Target, a response regulatory domain-containing protein from Alphaproteobacteria: MSMILVVDDDPTVRMIAAEILTTAGHQVIEAADGDEALTLVAANAFDLVVLDMLMPNKDGLETIVELRRARPQIRILAISSGGRMDASQLLRMALVFGADETMAKPLRSEAFSEAVSRLLSRAGVEPDPKSVAAELSAAPGVRGRSF

Starting antibody Fv: VH: EVQLVQSGAEVKKPGASVKVSCKASGYRIFLSIMYWVRQAPGQGLEWIGEILNVIDATNFNEKFKSRATLTVDTSTSTAYLELSSLRSEDTAVYYCARGSGFAYWGQGTLVTVSS VL: DIQMTQSPSSLSASVGDRVTITCKASQNIDSKLAWFQQKPGKAPKGLIRSASTLQSGVPSRFSGSGSGTDFTLTISSLQPEDFATYYCQQDKSSPLTFGQGTKVEIK

Structure prediction before any mutation:
Amino acid sequence: MSMILVVDDDPTVRMIAAEILTTAGHQVIEAADGDEALTLVAANAFDLVVLDMLMPNKDGLETIVELRRARPQIRILAISSGGRMDASQLLRMALVFGADETMAKPLRSEAFSEAVSRLLSRAGVEPDPKSVAAELSAAPGVRGRSF
Amino acid sequence: EVQLVQSGAEVKKPGASVKVSCKASGYRIFLSIMYWVRQAPGQGLEWIGEILNVIDATNFNEKFKSRATLTVDTSTSTAYLELSSLRSEDTAVYYCARGSGFAYWGQGTLVTVSS
Amino acid sequence: DIQMTQSPSSLSASVGDRVTITCKASQNIDSKLAWFQQKPGKAPKGLIRSASTLQSGVPSRFSGSGSGTDFTLTISSLQPEDFATYYCQQDKSSPLTFGQGTKVEIK
């Protein structure tokens, strides 16, 4: 049994993810955006965060950076359908900024459960904060941007 | 907290270009979507486009795609909308907004296009 | 393009009244619907995201409901500061589109 935070602005996605995870015996808490998620992480110990990339107020990429700073050992599964943005690019950048795995929406129960189990069973490899900063500075496709 | 402060009003002639700035504070502009919306006098809201700088992604309302350019300067935390080949019907207040659901809006920039 | 149609175009109501504004999408937008308030001479202010989620700092008298194509904004007890124009907006697909607005006037 693990404590899992599900972060997605879509209440249907949260409900489906929570149903899958509670059926698997985990405790689930939900958040609708990155600010809400960071408030909950400050007050609670989570083993895993399932994190949508496009959210109101604070987007998933900014949230990943702050999660790694606040809880270096927390596991992060980044999810996205992309919507109007390229989902594969968003998910690739999620890995660059410190997500442990990615998954495209719509979430499939078996694949989602397997990914969660894999993430919870691994001994956390703590991302080096300096390594994440170096990747942000050197990431492909950021040429000409000040960062 | 989060603030979006836009450049001042502009008066332009038809055929000219305008560049509206939107300076962001309280968050990382590189990692967040910036939206651009306009409102002609007495009219409703019209989406121009959006930019997510970290992945070099832009999306435009097709109406503006050939005339609009969106950029972000992360060193000054400033987003820009440039609109070229201005027409009188481009007279509007131009807004920047941050985040999905448009939680935070700039104060608006009036652009007047007249002969 | 997804057309967003609001009803009514305007309404008058008294302080304390329950006010209901509807927004209809020309095709399914799931729950990808936001509501905004705009006072004269001011930028719009976000009220509701994802059809029903209240933005931070928005009074609890505001609520949103609906999914698919039919959406509702409700003000349970109208206050003098709620005199404004209200807009819905979809973000399911490009171009993002807004309703034409509903002007709420206090009698």
């Amino acid at each position: 049994m693990s404590m899992i935070l599900v972060v997605d602005d879509d209440p249907t996605v949260r409900m489906i993810a929570a149903e899958i995870l509670t059926t698997a015996g985990h405790q689930v808490i939900e958040a609708a955006d990155g600010d809400e998620a960071l408030t909950l992480v400050a007050a609670n110990a989570f083993d895993l965060v399932v994190l949508d990339m496009l959210m109101p107020n604070k987007d998933g990429l900014e949230t990943i950076v702050e999660l790694r700073r606040a809880r270096p050992q927390i596991r992060i599964l980044a999810i996205s359908s992309g919507g109007r943005m390229d989902a594969s690019q968003l998910l690739r950048m999620a890995l660059v900024f410190g997500a442990d795995e990615t998954m495209a929406k719509p979430l499939r129960s078996e694949a989602f459960s397997e990914a969660v189990s894999r993430l919870l069973s691994r001994a956390g490899v703590e991302p080096d904060p300096k390594s994440v900063a170096a990747e942000l500075s050197a990431a492909p496709g950021v040429r000409g941007r000040s960062f | 907290e989060v603030q979006l402060v836009q450049s001042g009003a502009e008066v332009k002639k038809p055929g000219a270009s305008v560049k509206v700035s939107c300076k962001a504070s309280g968050y990382r502009i590189f990692l967040s979507i910036m939206y651009w919306v306009r409102q002609a006098p007495g009219q409703g809201l019209e989406w121009i486009g959006e930019i997510l700088n970290v992945i070099d992604a832009t999306n435009f309302n097709e109406k503006f795609k050939s005339r609009a350019t969106l950029t972000v300067d992360t060193s000054t935390s400033t987003a820009y909308l440039e609109l070229s080949s201005l027409r009188s019907e481009d007279t509007a207040v131009y807004y920047c907004a941050r985040g999905s659901g448009f939680a935070y809006w700039g104060q608006g920039t009036l652009v007047t296009v007249s002969s | 393009d997804i057309q967003m149609t609001q009803s009514p175009s305007s309404l008058s109501a008294s302080v304390g009244d329950r006010v209901t504004i509807t927004c209809k999408a020309s095709q399914n937008i799931d729950s990808k619907l936001a509501w905004f308030q705009q006072k004269p001479g001011k930028a719009p202010k976000g009220l509701i995201r994802s059809a029903s989620t209240l933005q931070s700092g928005v009074p609890s008298r505001f609520s949103g409901s609906g999914s698919g194509t039919d959406f509702t904004l409700t003000i349970s007890s109208l206050q003098p500061e709620d005199f404004a124009t209200y807009y819905c907006q979809q973000d399911k697909s490009s171009p993002l589109t807004f309703g034409q607005g509903t002007k709420v006037e206090i009698k």

All structures and binding effects here came from computation, not measurement. Numbering is sequential along each chain; H: and L: mark the binder's heavy and light chains, and unprefixed residues are the target's.

The site combined a hydrophobic patch (Met85, Leu90, Met93, Phe97), the Met55–Asp59 loop, Arg84 and scattered acidic residues. CDR-H1 and CDR-H2 covered the patch, CDR-H3 met the loop, and both chains surrounded Arg84. The starting Fv was the first baseline.

## Design 1

With H:p.Gly99Asn, the predicted association with the target improved. In CDR-H3, glycine had only grazed Asn57, whereas asparagine packed against it and hydrogen-bonded to its backbone. A short amide probably suited the loop's available backbone groups. This became the baseline.

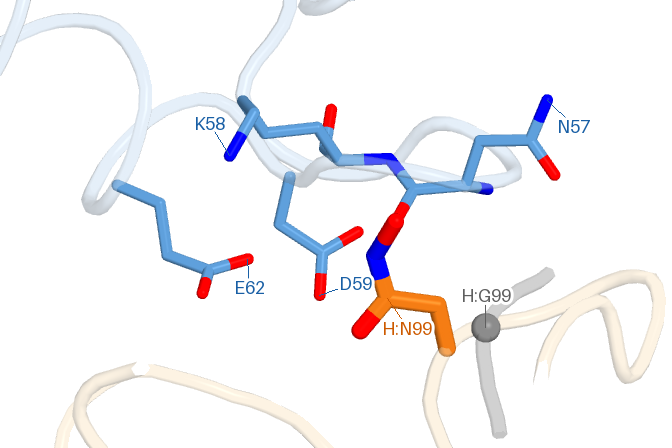
H:p.Gly99Asn near Asn57, Lys58 and Asp59, with the old side chain gray, the new one orange and target residues blue. In every panel, a dashed line is a polar contact in that particular model; only those that persist from model to model count as bonds in the text.

## Design 2

H:p.Val54Asp was expected to weaken binding severely. The CDR-H2 valine had rested on Met93 and Phe97, and the variant could not be docked reliably. Burying a carboxylate against these nonpolar residues was probably too costly. The baseline stood.

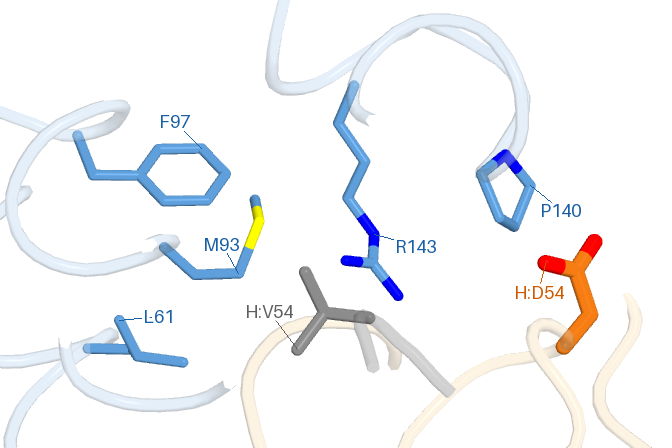
H:p.Val54Asp, overlaid on the earlier pose, near Leu61, Met93 and Phe97.

## Design 3

Compared with the baseline, the binder carrying L:p.Ser50Leu showed a loss of predicted affinity. The CDR-L2 serine had brushed Asp9 and Pro56; leucine merely brushed Asp9. H:Glu50 gained packing on Arg84, but L:Arg49 lost its salt bridge to Glu36. Nonpolar bulk may have been unwelcome at this acidic edge, and serine was retained.

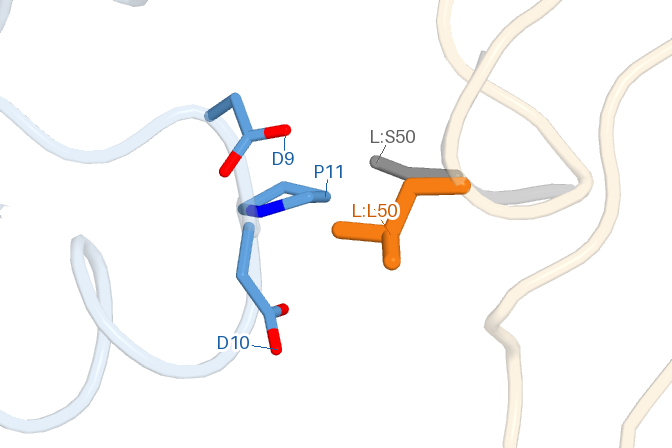
L:p.Ser50Leu near Asp9, Asp10 and Pro11, with the old binder overlaid on the new pose.

## Design 4

When the binder took on L:p.Asp91Ala, its modelled engagement was preserved. Both residues hydrogen-bonded to Arg84 through their own CDR-L3 backbone, which probably explained why the carboxylate was dispensable. The baseline was unchanged.

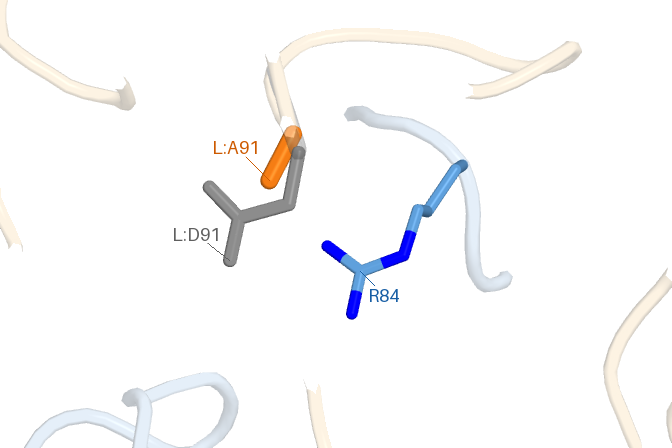
L:p.Asp91Ala beside Arg84.

## Design 5

With H:p.Ala103Gln, the predicted association held. Alanine and glutamine alike made only glancing contact with Asn57, so the longer CDR-H3 side chain apparently found nothing to grip. It was not adopted.

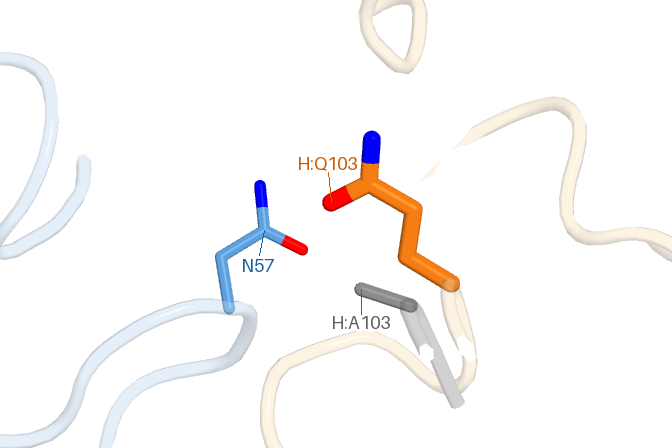
H:p.Ala103Gln beside Asn57.

## Design 6

Together, H:p.Ile33His, H:p.Ile55Leu and L:p.Ser31Tyr were expected to leave binding as it was. H:His33 kept isoleucine's packing on Met85 and added a hydrogen bond to Asp59, while H:Leu55 still covered Gln89, Leu90 and Met93. In CDR-L1, serine had hardly reached Pro11, but tyrosine lay along Asp9, Asp10 and Pro11 and hydrogen-bonded to Asp9.

H:Leu52 lost Met85 and H:Val54 lost Met93, perhaps offsetting these gains. The baseline stood.

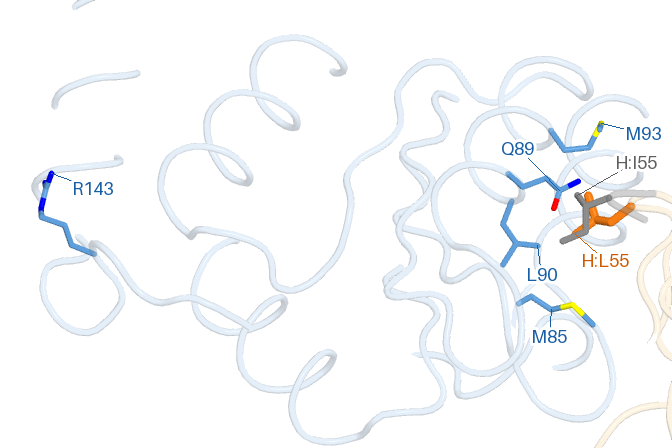
H:p.Ile55Leu near Met85, Gln89, Leu90 and Met93.

## Design 7

Relative to the baseline, the binder carrying H:p.Ile55Gln showed a large loss of predicted affinity. Isoleucine had packed on Gln89, Leu90 and Met93; with glutamine, no credible complex emerged. This largely nonpolar surface probably could not repay the desolvation of an amide. Isoleucine stayed.

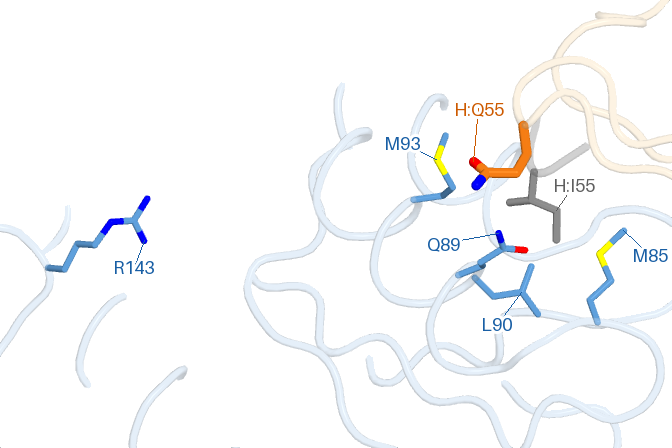
H:p.Ile55Gln near Gln89, Leu90 and Met93.

## Design 8

When the binder took on H:p.Val54Tyr, H:p.Asn99Lys and L:p.Ser50Lys, its modelled engagement was severely impaired. The original residues had supplied, respectively, packing on Met93 and Phe97, a hydrogen bond to the Asn57 backbone, and light contact with Asp9 and Pro56.

The variant's placement was too uncertain to interpret. Tyrosine may have crowded the patch, or H:Lys99 may have been repelled by Lys58, but no single cause could be isolated. All three were discarded.

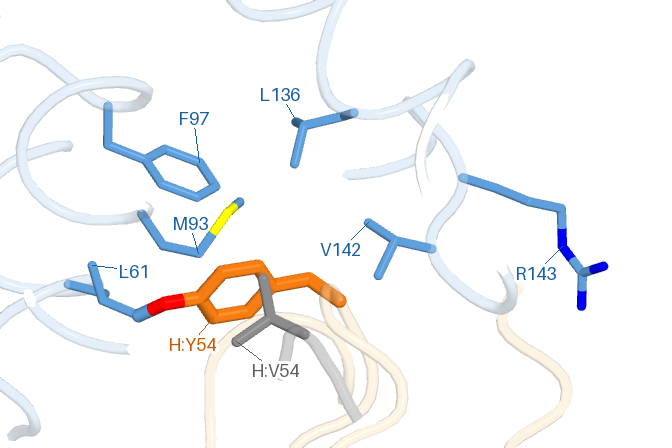
H:p.Val54Tyr near Leu61, Met93 and Phe97.

## Design 9

With H:p.Leu31Arg, the predicted association deteriorated sharply. The CDR-H1 leucine had packed on Phe97, and the arginine variant yielded no dependable binding mode. Although Glu62 lay nearby, the position seemed to need nonpolar contact more than charge. Leucine was kept.

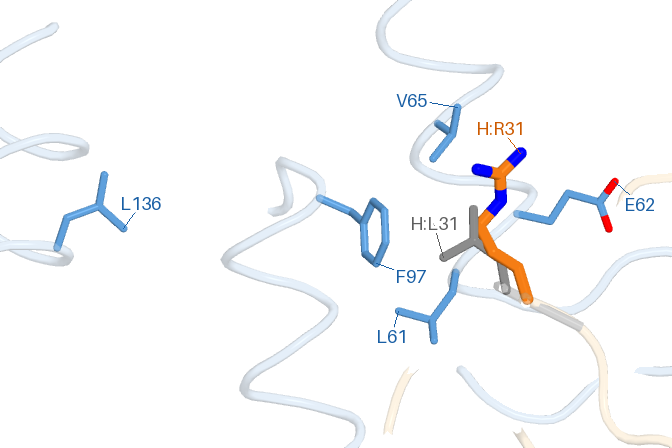
H:p.Leu31Arg near Glu62, Val65 and Phe97.

## Design 10

Combined, H:p.Leu52Tyr, H:p.Ile55Leu and L:p.Leu96Ile were expected to leave binding about the same. H:Tyr52 extended leucine's Met85 contact to Leu61 and Leu90 and hydrogen-bonded to Asp59. H:Leu55 added Met85 packing and a hydrogen bond from its backbone to Gln89. L:Ile96 packed on Arg84 as leucine had.

L:Asp91 also gained a salt bridge to Arg84, while H:Val54 lost Met93. The richer contacts did not explain the flat result, and the baseline stood.

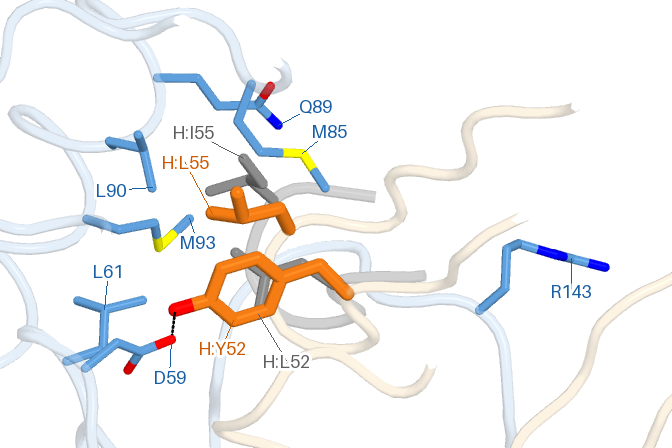
H:p.Leu52Tyr and H:p.Ile55Leu near Asp59, Leu61, Met85 and Leu90.

## Design 11

Compared with the baseline, the binder carrying H:p.Leu52Tyr, H:p.Ile55Leu and L:p.Ser31Tyr showed a gain in predicted affinity. H:Tyr52 kept Met85 and hydrogen-bonded to Asp59, and H:Leu55 again added Met85 and the Gln89 bond, though H:Val54 lost Met93. L:Tyr31 replaced a faint Pro11 contact with packing along Asp9–Pro11 and a hydrogen bond to Asp9.

Each tyrosine offered a ring for packing and a hydroxyl suited to an aspartate. Since designs 6 and 10 each had only one of them, the gain may have required both, although their other substitutions also differed. This became the baseline.

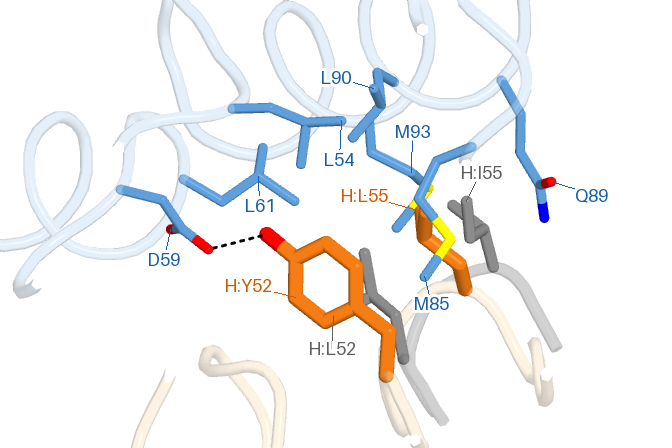
H:p.Leu52Tyr and H:p.Ile55Leu near Asp59, Met85, Gln89 and Met93.

## Design 12

When the binder took on H:p.Tyr52Phe, H:p.Ala103Ser and L:p.Tyr31Gln, its modelled engagement was greatly impaired. H:Phe52 packed on Leu61, Met85 and Leu90 but had no hydroxyl for Asp59. L:Gln31 retained only Asp10, losing Asp9 and Pro11. H:Ser103 formed hydrogen bonds to Asn57, which alanine had only skimmed.

Elsewhere, H:Leu55 lost Met85 and H:Asn99 lost a bond to the Met55 backbone. Removing both tyrosine–aspartate bonds plausibly contributed, but the effects could not be separated. Design 11 remained the baseline.

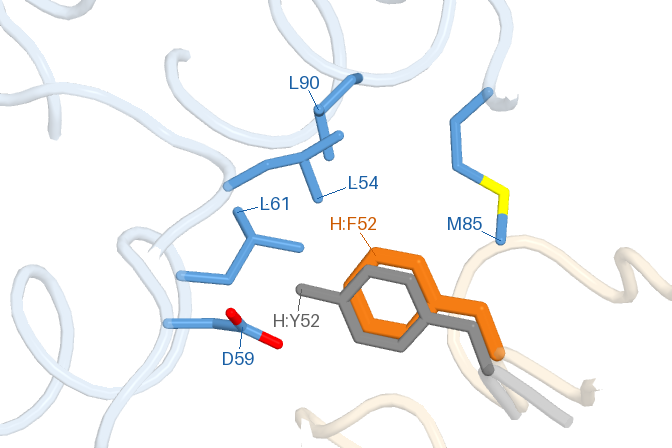
H:p.Tyr52Phe near Asp59, Leu61, Met85 and Leu90.

## Design 13

With H:p.Arg28Asn, H:p.Tyr35Trp and H:p.Glu50Arg, the predicted association deteriorated. H:Asn28 removed a positive charge near Arg69 but gave up packing on Val65. H:Trp35 lost tyrosine's hydrogen bond to Arg84 and found no stable contact. H:Arg50 exchanged a salt bridge to Arg84, and packing on Met85, for a like-charge encounter with Arg84.

Disrupting the partners of Arg84 was the likeliest cause, though it was not tested alone. None was carried forward.

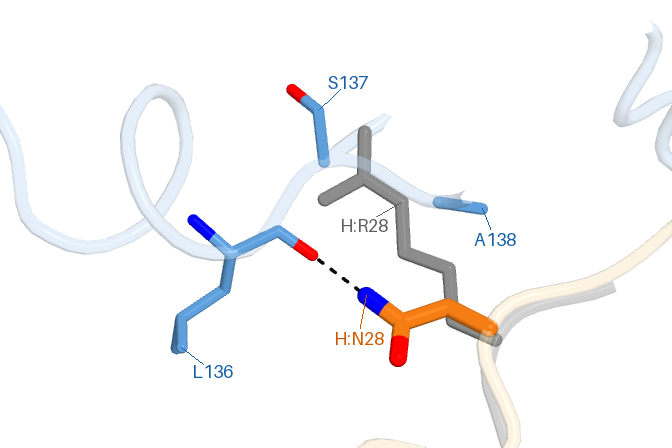
H:p.Arg28Asn near Leu136, Ser137 and Ala138, with the old binder overlaid on the new pose.

## Design 14

Together, H:p.Phe102Leu, L:p.Ser93Gly and L:p.Leu96Val were expected to improve binding. H:Leu102 packed on Pro56, whereas phenylalanine had only grazed Asn57. In CDR-L3, L:Gly93 turned serine's marginal contact with Arg84 into a hydrogen bond from the binder's backbone. L:Val96 drew back from Arg84, while H:Glu50 and L:Ser94 gained packing on it.

Smaller side chains may have let the loops settle closer, though no substitution could be credited individually. All three were kept.

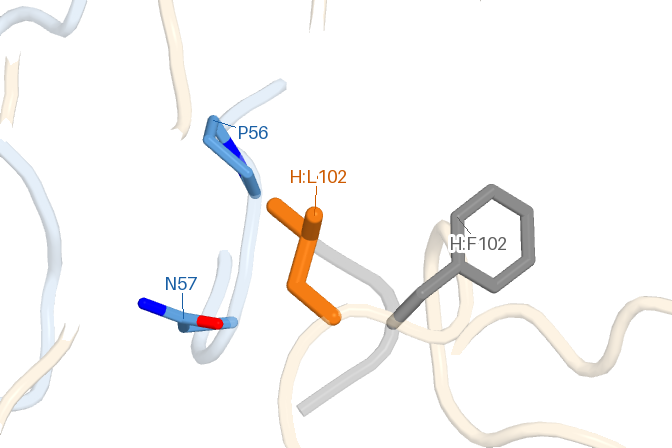
H:p.Phe102Leu beside Pro56 and Asn57.

## The resulting binder

Design 14 was the best overall, with a confidently modelled interface and far better predicted binding than the start. It combined the substitutions of designs 1, 11 and 14.

Final sequence: VH: EVQLVQSGAEVKKPGASVKVSCKASGYRIFLSIMYWVRQAPGQGLEWIGEIYNVLDATNFNEKFKSRATLTVDTSTSTAYLELSSLRSEDTAVYYCARNSGLAYWGQGTLVTVSS VL: DIQMTQSPSSLSASVGDRVTITCKASQNIDYKLAWFQQKPGKAPKGLIRSASTLQSGVPSRFSGSGSGTDFTLTISSLQPEDFATYYCQQDKGSPVTFGQGTKVEIK

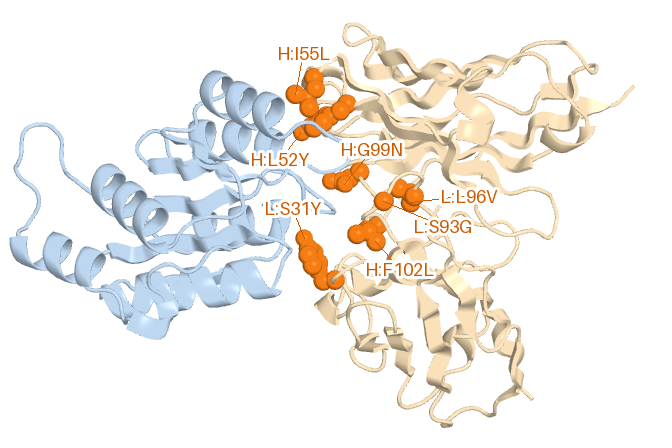
The final complex, with the target pale blue, the binder pale orange and side chains that differ from the start as orange spheres.

## What the predictions favored

The predictions favored aliphatic side chains on the hydrophobic patch: H:Leu31 and H:Val54 against Phe97, and leucine or isoleucine at H:55 against Leu90 and Met93. Charged or polar replacements there gave the clearest single-substitution losses.

At the polar margins, they favored H:Asn99 against the Met55–Asn57 backbone and, as part of a combination, H:Tyr52 and L:Tyr31 paired with Asp59 and Asp9. Compact residues at H:102, L:93 and L:96 were favored as a set.

The best model held Arg84 with H:Glu50, H:Tyr35 and the CDR-L3 backbone, and kept salt bridges from H:Arg98 to Glu62 and from L:Arg49 to Asp33 and Glu36. Alanine at L:91 and glutamine at H:103 were tolerated without benefit. The predictions argued against leucine at L:50 and, less directly, against positive charge facing Arg84.